User: My target is the HTH LytTR-type domain of RcoM 2, a heme-containing, CO-sensing transcriptional regulator from Paraburkholderia xenovorans.

Target: IPVYRKSRVILIDLKDIVRFQGDGHYTTIVTKDERYLSNLSLADLELRLDSSVYLRVHRSHIVSLPYAVELVKLDESVNLVMDDAEQTQVPVSRSRTAQLKELLGV

Starting nanobody: QVQLQESGGGLVQAGGSLRLSCVASGRIDDDTKMVWFRQAPGKERKFVAAIFRDSTYYAESVKGRFTISRDNAKNTVHLQMNSLKPEDTAVYYCHSLSFVTGARYWGKGTQVTVSS

Backbone model:
């Protein structure tokens, strides 16, 4: 995945990426060590990524399933803890909860 | 194509220990996430522990008591279970996810029974 840094294009290995977070303008690529900005939208990324490994769980989030740690239940909603530096809790939309559970094995 | 086989379950008294093993028929490497789940009768299957590359993860209910490890040379994952409680009684399942292929496999499970 190409990113721009100091007038260079840097290729990020997909296996190093924990998650992608969108804000409507940019996508933040989060690895265990660093964050990068990308011009690719989450919709573009979803089309390019293997959905059995990288799942769009929310309008603003794509996660790498091998880096998923734990589901946290909140009333009728679910957050997913990811193995990034902050152990970020990612919201999971209701429409994606069943697919996520199946892919995680719960 | 991978087949997973759990072993090491049995009956143990509370406070005791068991070591579960999961042997894969195919290669397990650092790009394969290995997970232990457990399921008590009439309850949902629950996460216990996982190992992926250099990282281990544990459910809160087992932290400090259970240790997951892997031996890639033997295609084996272990779950060391110490200080066992009756609440740990369940069928324990081994699960694999390949990061490269997205392939997922399940073992048949091994019964662990902890008596008070």
């Amino acid at each position: 995945i190409p990113v721009y840094r100091k007038s260079r294009v840097i290729l990020i290995d997909l296996k190093d990426i924990v998650r992608f977070q969108g804000d409507g303008h940019y996508t933040t690529i989060v690895t265990k060590d660093e964050r990068y900005l990308s011009n690719l939208s989450l919709a573009d990324l979803e089309l390019r990524l293997d959905s059995s490994v990288y799942l769009r769980v929310h309008r603003s989030h794509i996660v790498s399933l091998p880096y998923a740690v734990e589901l946290v239940k909140l009333d009728e909603s679910v957050n997913l803890v990811m193995d990034d530096a902050e152990q970020t809790q990612v919201p999971v939309s209701r429409s994606r909860t069943a697919q996520l559970k199946e892919l995680l094995g719960v | 194509q991978v087949q997973l086989q759990e072993s090491g379950g049995g009956l143990v008294q509370a406070g005791g220990s068991l070591r579960l093993s999961c042997v894969a028929s195919g290669r397990i490497d650092d790009d394969t996430k290995m997970v232990w789940f457990r399921q008590a009768p009439g309850k949902e299957r629950k996460f216990v522990a996982a190992i992926f590359r250099d990282s281990t993860y544990y459910a809160e209910s087992v932290k400090g008591r259970f240790t997951i490890s892997r031996d890639n040379a033997k295609n084996t994952v272990h779950l060391q279970m110490n200080s066992l409680k009756p609440e740990d009684t369940a069928v324990y399942y081994c699960h694999s996810l390949s990061f490269v292929t997205g392939a997922r496999y399940w073992g048949k499970g091994t019964q662990v029974t902890v008596s008070s």

Where does the nanobody sit?

Model: It covers the target's Leu65 to Val69 stretch, flanked by charged Lys15, Asp16 and Asp83 and the C-terminal residues around Gly105. All three CDR loops and some framework residues take part. Numbering is sequential along each chain, with no antibody scheme. The structures are modeled, and every effect on binding is a computed estimate, untested by experiment.

User: The first round is p.Thr101Val in CDR3, where threonine only grazes target Asp50. Is the variant predicted to bind more strongly?

Model: Yes, it is, and it becomes the current lead. Val101 rests against target Asp50. Replacing a hydroxyl with a methyl may give a snugger fit, although a few polar contacts elsewhere disappear.

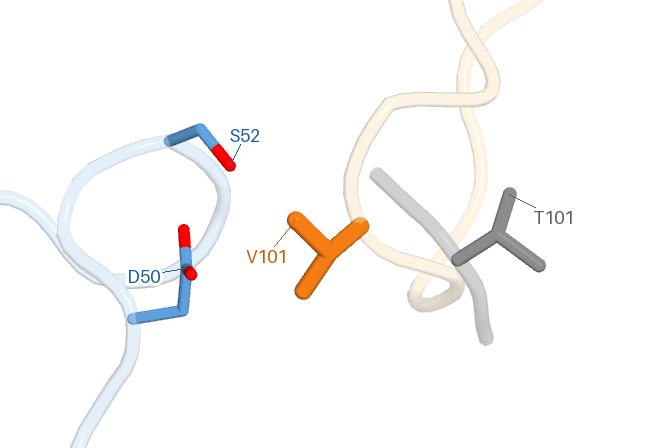
The p.Thr101Val edit beside target Asp50 and Ser52, with the old side chain gray, the new one orange and target residues blue. Dashes in these pictures mark polar contacts in a single prediction; some don't hold up in repeat predictions, and the text doesn't count them.

User: In CDR2, Tyr57 lies against target Val69 and Asp83, hydrogen-bonding to the latter. Any binding benefit from p.Tyr57Gln?

Model: None, it's a predicted liability, so it is dropped. Gln57 still touches target Val69 but loses Asp83 and finds no other hydrogen-bond partner, which probably explains the cost.

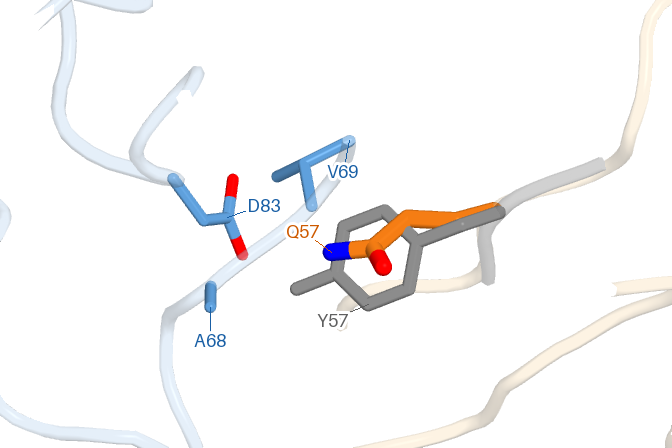
The p.Tyr57Gln edit with target Ala68, Val69 and Asp83.

User: Does p.Tyr57Asn + p.Val100Asp + p.Ala103Lys leave affinity intact? It replaces that same tyrosine and two CDR3 residues with no lasting target contact.

Model: Predicted affinity actually increases, making this the current lead. Asn57 stays against target Val69 and hydrogen-bonds to Gln87. The binder's Asp100 and Lys103 make no steady contact, and its Val101 loses the packing on target Asp50. The new hydrogen bond may help, but no single edit can take the credit.

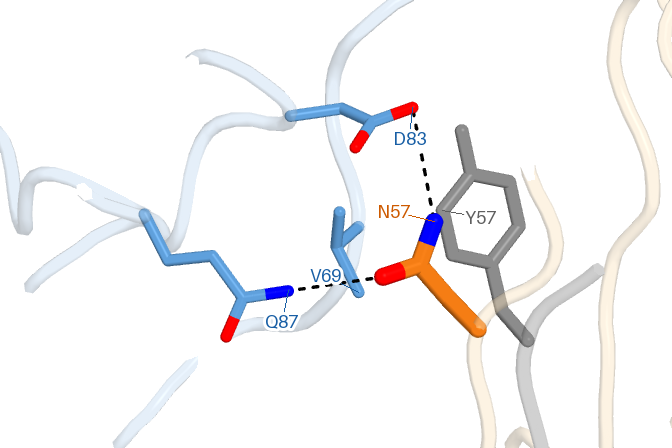
The p.Tyr57Asn edit with target Val69, Asp83 and Gln87.

User: Phe52 in CDR2 sits against target Pro66 and Tyr67. Quick question: does p.Phe52Trp improve binding?

Model: No, it's predicted to bind worse. Trp52 touches the same pair, but the binder's Arg45 loses its bond to target Gly105 and its Leu97 leaves target Leu65. The larger ring may shift the nanobody, outweighing a new salt bridge from binder Glu44 to target Lys73.

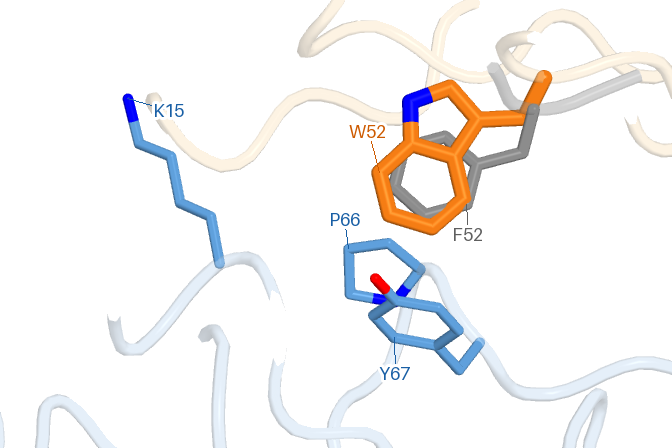
The p.Phe52Trp edit with target Lys15, Pro66 and Tyr67.

User: Lys33 in CDR1 leans on target Pro66 and hydrogen-bonds to the backbone of Pro66 and Ala68. Should p.Lys33Tyr be avoided?

Model: Yes, predicted binding drops sharply, and no reliable bound arrangement emerges. Lysine's flexible chain and ammonium group suit a cluster of backbone carbonyls, which a rigid ring probably cannot serve.

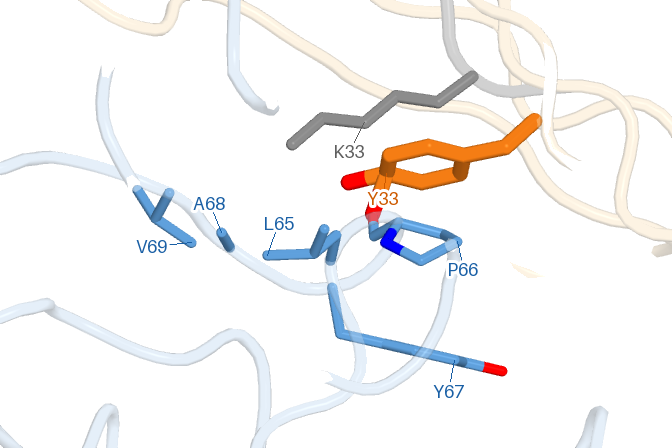
The p.Lys33Tyr edit with target Leu65 through Val69.

User: Binder Asn57 contacts target Val69 and Gln87. In CDR3, Leu97 covers target Leu65 and Pro66, and Phe99 covers target Lys15, Val53 and Pro66. I'm curious whether p.Asn57Phe + p.Leu97Gln + p.Phe99Asn holds the target more firmly than the current lead does.

Model: No, far less firmly in the prediction, and its placement is uncertain. Making two hydrophobic contacts polar is a plausible cause, though the edits aren't separated.

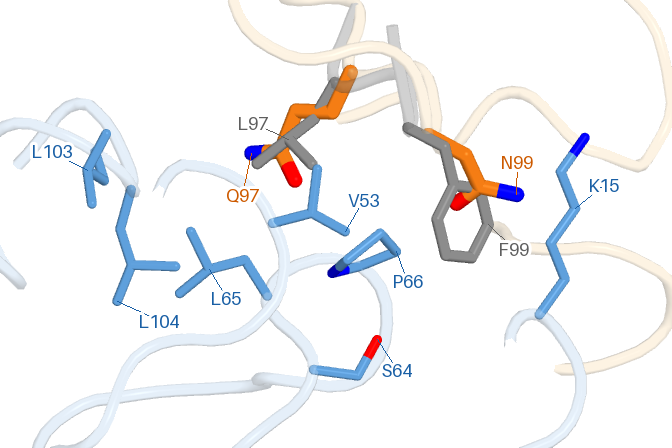
The p.Phe99Asn and p.Leu97Gln edits, overlaid on the earlier pose, with target Lys15, Val53, Leu65 and Pro66.

User: Is p.Lys33Asp + p.Ser55Gln + p.Asn57Tyr predicted to bind more strongly? Binder Lys33 and Asn57 have the contacts just described, and Ser55 in CDR2 hydrogen-bonds to target Asp83.

Model: No, it's predicted to bind far more weakly, with no dependable complex. Aspartate cannot donate lysine's hydrogen bonds to the target backbone, a likely problem, but the other edits may contribute.

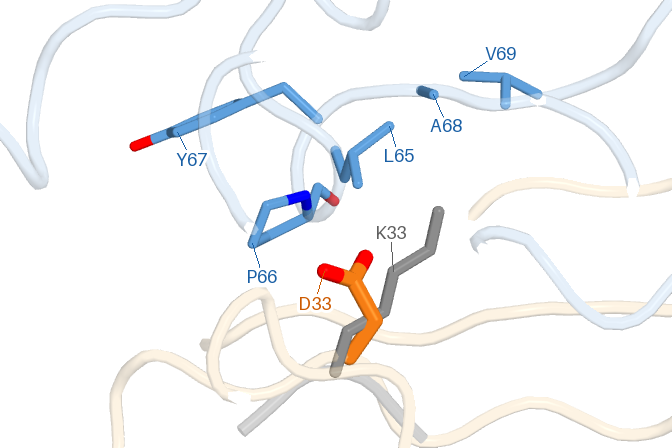
The p.Lys33Asp edit, overlaid on the earlier pose, with target Leu65 through Val69.

User: Arg53 in CDR2 forms a salt bridge with target Asp16 and hydrogen-bonds to Tyr67 and the Lys15 backbone. Any benefit from p.Arg53Leu + p.Ser55Tyr + p.Leu97Thr, which also replaces partners of target Asp83, Leu65 and Pro66?

Model: None, it's a large predicted liability, and the nanobody cannot be placed with confidence. Losing arginine's polar contacts, crowding the serine's spot and shrinking the leucine could each matter.

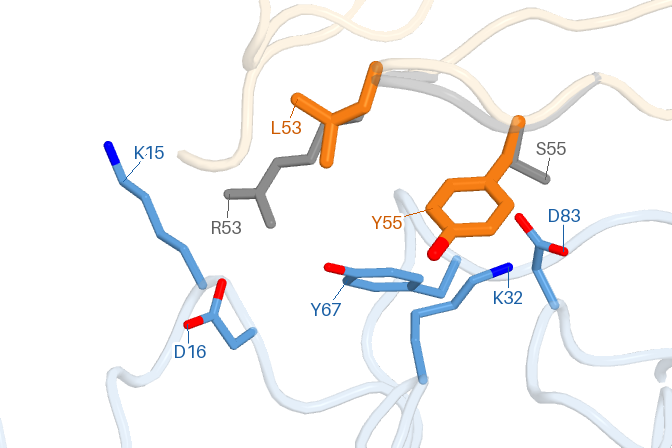
The p.Ser55Tyr and p.Arg53Leu edits, overlaid on the earlier pose, with target Lys15, Asp16, Tyr67 and Asp83.

User: Arg104 in CDR3 hydrogen-bonds to the backbone of target Ser52. Does p.Arg104Ile leave affinity intact?

Model: No, predicted affinity drops steeply, leaving no trustworthy geometry to inspect. Isoleucine's short, nonpolar side chain cannot supply that bond, which may be why.

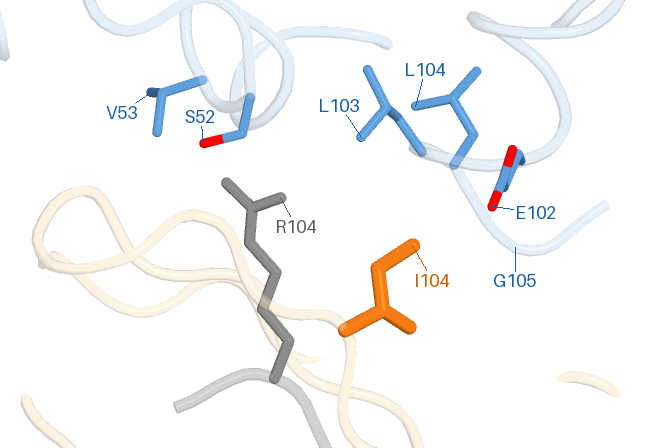
The p.Arg104Ile edit with target Ser52, Val53 and Glu102 through Gly105.

User: Does p.Ser55Gly + p.Asn57Tyr + p.Phe99Leu make it bind better? On the target, the serine contacts Asp83, the asparagine Val69 and Gln87, and the phenylalanine Lys15, Val53 and Pro66.

Model: No, modeled binding is much worse. Tyr57 bonds to target Asp83 again, but Gly55 has no stable contact and Leu99 misses target Val53. Either loss might outweigh the backbone hydrogen bonds gained elsewhere.

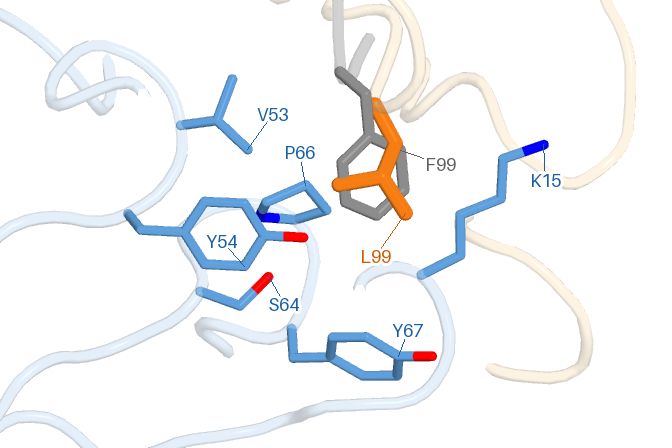
The p.Phe99Leu edit with target Lys15, Val53 and Pro66.

User: Ala59 in CDR2 just brushes target Glu70. Should p.Ala59Asn be avoided?

Model: No, it boosts predicted binding and becomes the current lead. Asn59 hydrogen-bonds to target Glu70, and binder Asp31 gains packing against target Lys15. The amide seems to reach a carboxylate that alanine's methyl cannot use.

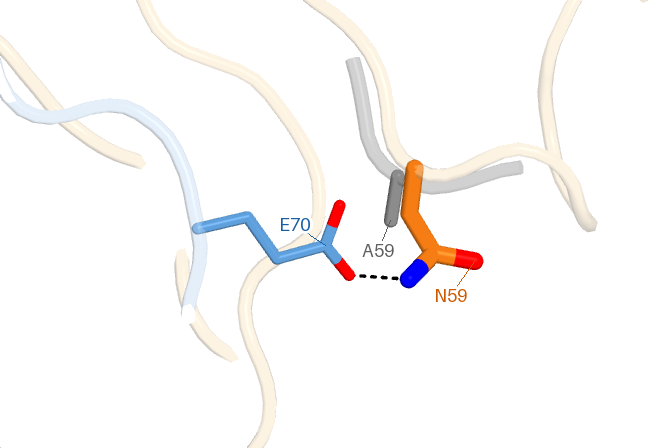
The p.Ala59Asn edit with target Glu70.

User: Binder Leu97 now nestles against target Leu65, Pro66 and Leu104. I wonder whether p.Leu97Tyr holds the target more firmly than the current lead does.

Model: No, the predicted hold is far weaker. Tyr97 keeps target Leu65 and Pro66 and trades Leu104 for Leu103, bonding to its backbone. Meanwhile, binder Arg45 loses its bond to target Gly105. This hydrophobic patch may fit leucine better than a bulky ring with a polar tip.

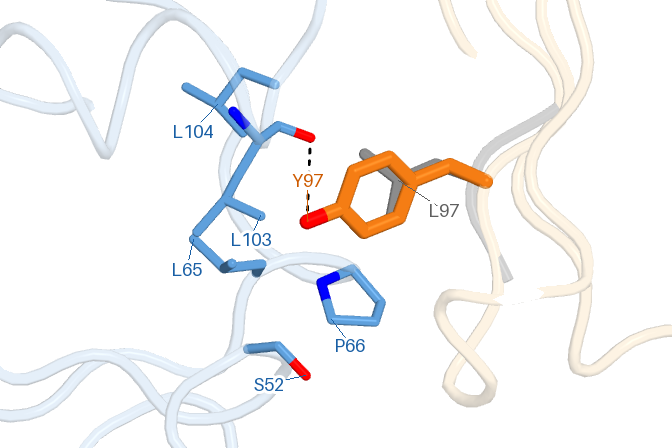
The p.Leu97Tyr edit with target Leu65, Pro66, Leu103 and Leu104.

User: Is p.Ser55Asn, replacing the serine bonded to target Asp83, predicted to bind more strongly?

Model: No, it's expected to bind much more weakly. Asn55 only skims target Lys32 and Asp83, and binder Asp31 loses its packing on target Lys15. The longer amide probably cannot reproduce serine's bonding geometry.

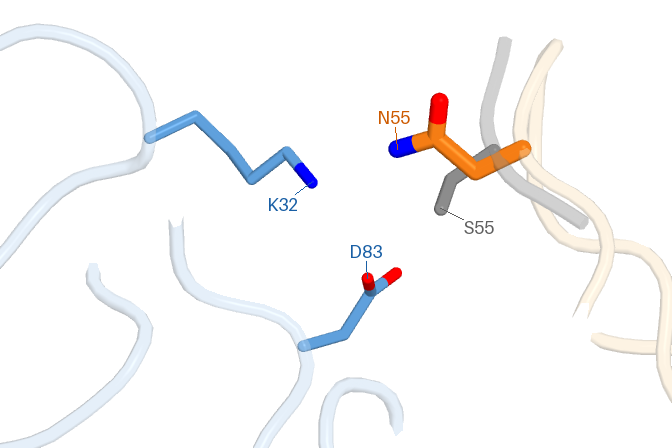
The p.Ser55Asn edit with target Lys32 and Asp83.

User: In the current lead, Asn57 touches target Val69 and hydrogen-bonds to both Asp83 and Gln87. Any benefit from p.Asn57Gln?

Model: None, it's a major predicted liability. Gln57 retains only target Val69, while binder Phe47 loses its packing on target Val69 and Glu70, and binder Asn59 loses its hydrogen bond. One extra methylene appears to misplace the amide, consistent with the earlier glutamine round here.

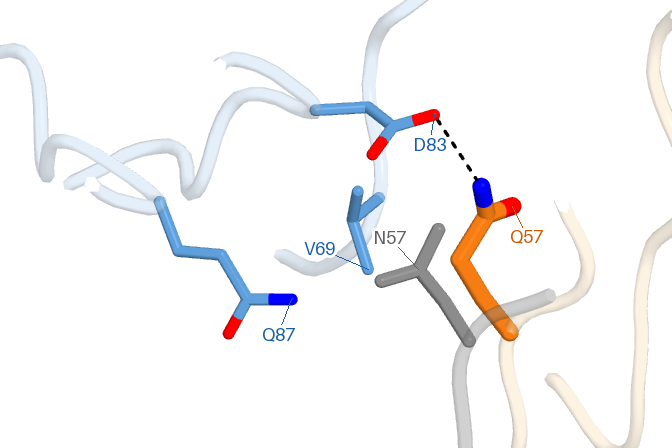
The p.Asn57Gln edit with target Val69, Asp83 and Gln87.

User: Back at the serine that bonds to target Asp83, does p.Ser55Thr leave affinity intact?

Model: No, computed affinity falls a long way. Thr55 hydrogen-bonds to target Lys32 and Asp83 and presses against the latter, although binder Asp31 loses its packing on target Lys15. The contacts don't explain so large a drop.

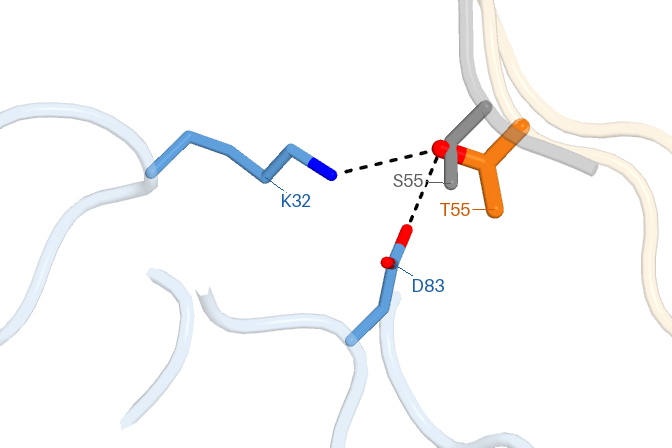
The p.Ser55Thr edit with target Lys32 and Asp83.

User: Binder Asn59 hydrogen-bonds to target Glu70. Quick question: does p.Asn59Gln improve binding?

Model: No, it's predicted to bind worse. Gln59 hardly meets target Glu70, and binder Asp31 again loses its packing. The amide chemistry is unchanged, so length is the likely issue.

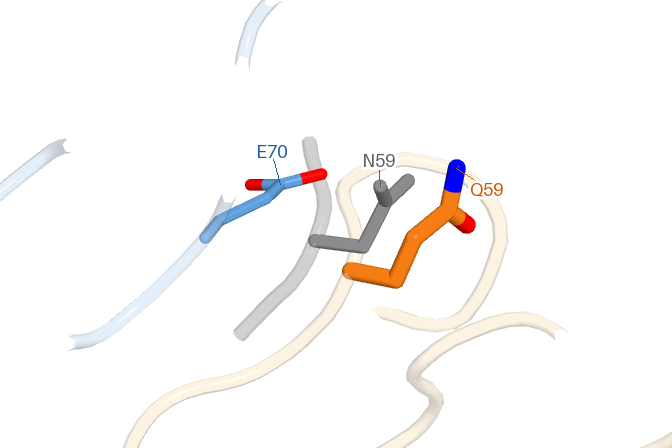
The p.Asn59Gln edit with target Glu70.

User: Should p.Arg104Asn be avoided? The arginine still bonds to the backbone of target Ser52.

Model: Yes, predicted binding drops heavily, with no convincing docked arrangement. Asparagine can donate hydrogen bonds, so this and the isoleucine result suggest that arginine's reach or charge matters.

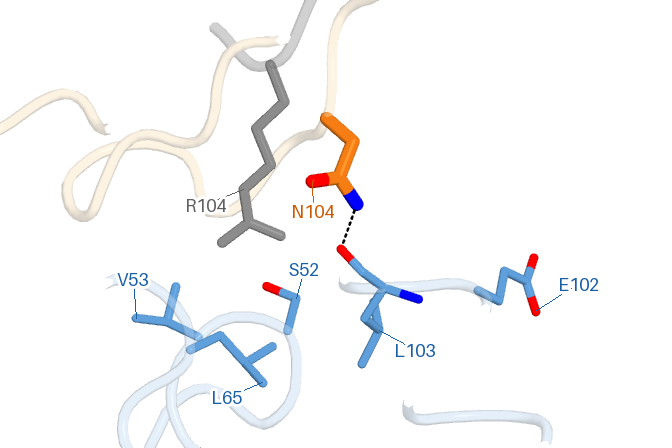
The p.Arg104Asn edit with target Ser52, Val53 and Leu103.

User: Asp31 in CDR1 lies against target Lys15 and forms a salt bridge with it. I'd like to know whether p.Asp31Asn holds the target more firmly than the current lead does.

Model: No, far less firmly, as modeled. Asn31 keeps the packing but loses the salt bridge. The two side chains are similar in shape, which points to charge, although contacts also shift elsewhere.

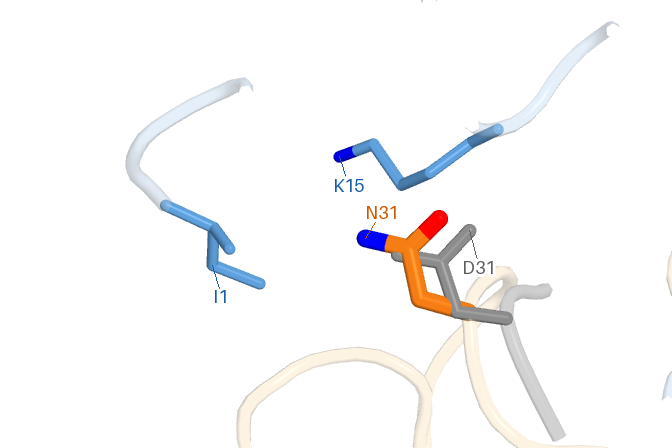
The p.Asp31Asn edit with target Ile1 and Lys15.

User: Binder Arg53 still engages target Asp16, Tyr67 and the Lys15 backbone. Is p.Arg53Tyr predicted to bind more strongly?

Model: No, the prediction is weaker binding. Tyr53 makes only glancing contact with target Lys15 and Tyr67. Losing the salt bridge and hydrogen bonds probably accounts for the decline.

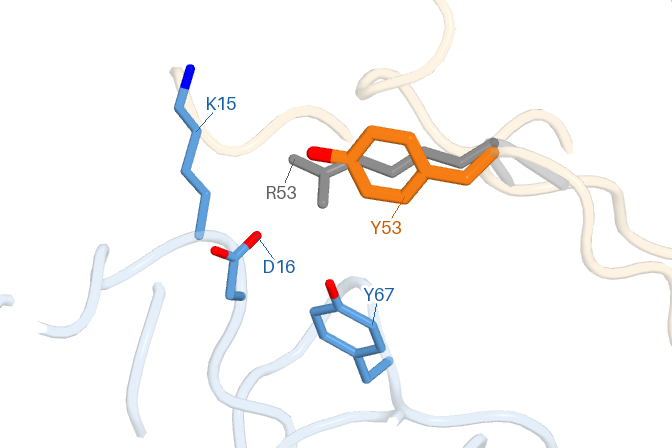
The p.Arg53Tyr edit with target Lys15, Asp16 and Tyr67.

User: Which design comes out best overall?

Model: The one carrying p.Tyr57Asn + p.Ala59Asn + p.Val100Asp + p.Thr101Val + p.Ala103Lys. It is predicted to bind far better than the start, with moderate confidence in its modeled interface.

Final sequence: QVQLQESGGGLVQAGGSLRLSCVASGRIDDDTKMVWFRQAPGKERKFVAAIFRDSTNYNESVKGRFTISRDNAKNTVHLQMNSLKPEDTAVYYCHSLSFDVGKRYWGKGTQVTVSS

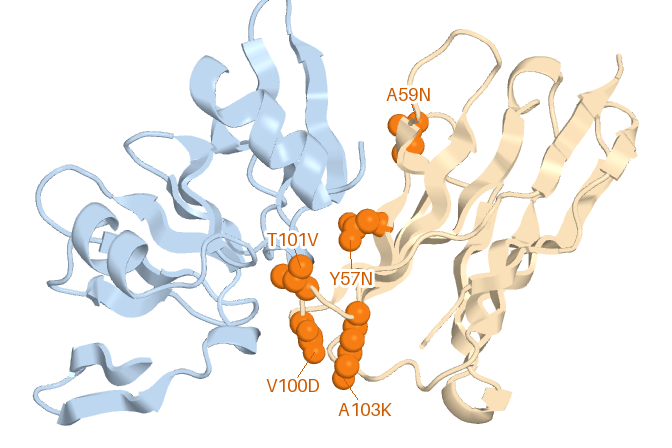
The whole final complex, with the target pale blue, the binder pale orange and side chains that differ from the start as orange spheres.

User: So what does this target want from a binder?

Model: The predictions favor a closely fitted hydrophobic center, with binder Phe52, Leu97 and Phe99 gathered around target Pro66. Larger rings at 52 or 97 fare worse, while the evidence for Phe99 comes only from combined edits. Framework Phe37, Arg45 and Trp106 meet the target's C-terminus, and Phe47 covers target Val69 and Glu70, though none of these is varied.

Around that center, they favor complementary charges: binder Asp31 for target Lys15, and binder Arg53 for target Asp16. Long, positive hydrogen-bond donors at binder positions 33 and 104 appear to suit the target's backbone carbonyls.

Along CDR2, they favor short polar side chains: Ser55 for target Asp83, Asn57 for target Asp83 and Gln87, and Asn59 for target Glu70. They argue against removing the interface charges, using glutamine at 57 or 59, or enlarging Ser55, even to a threonine that adds contacts.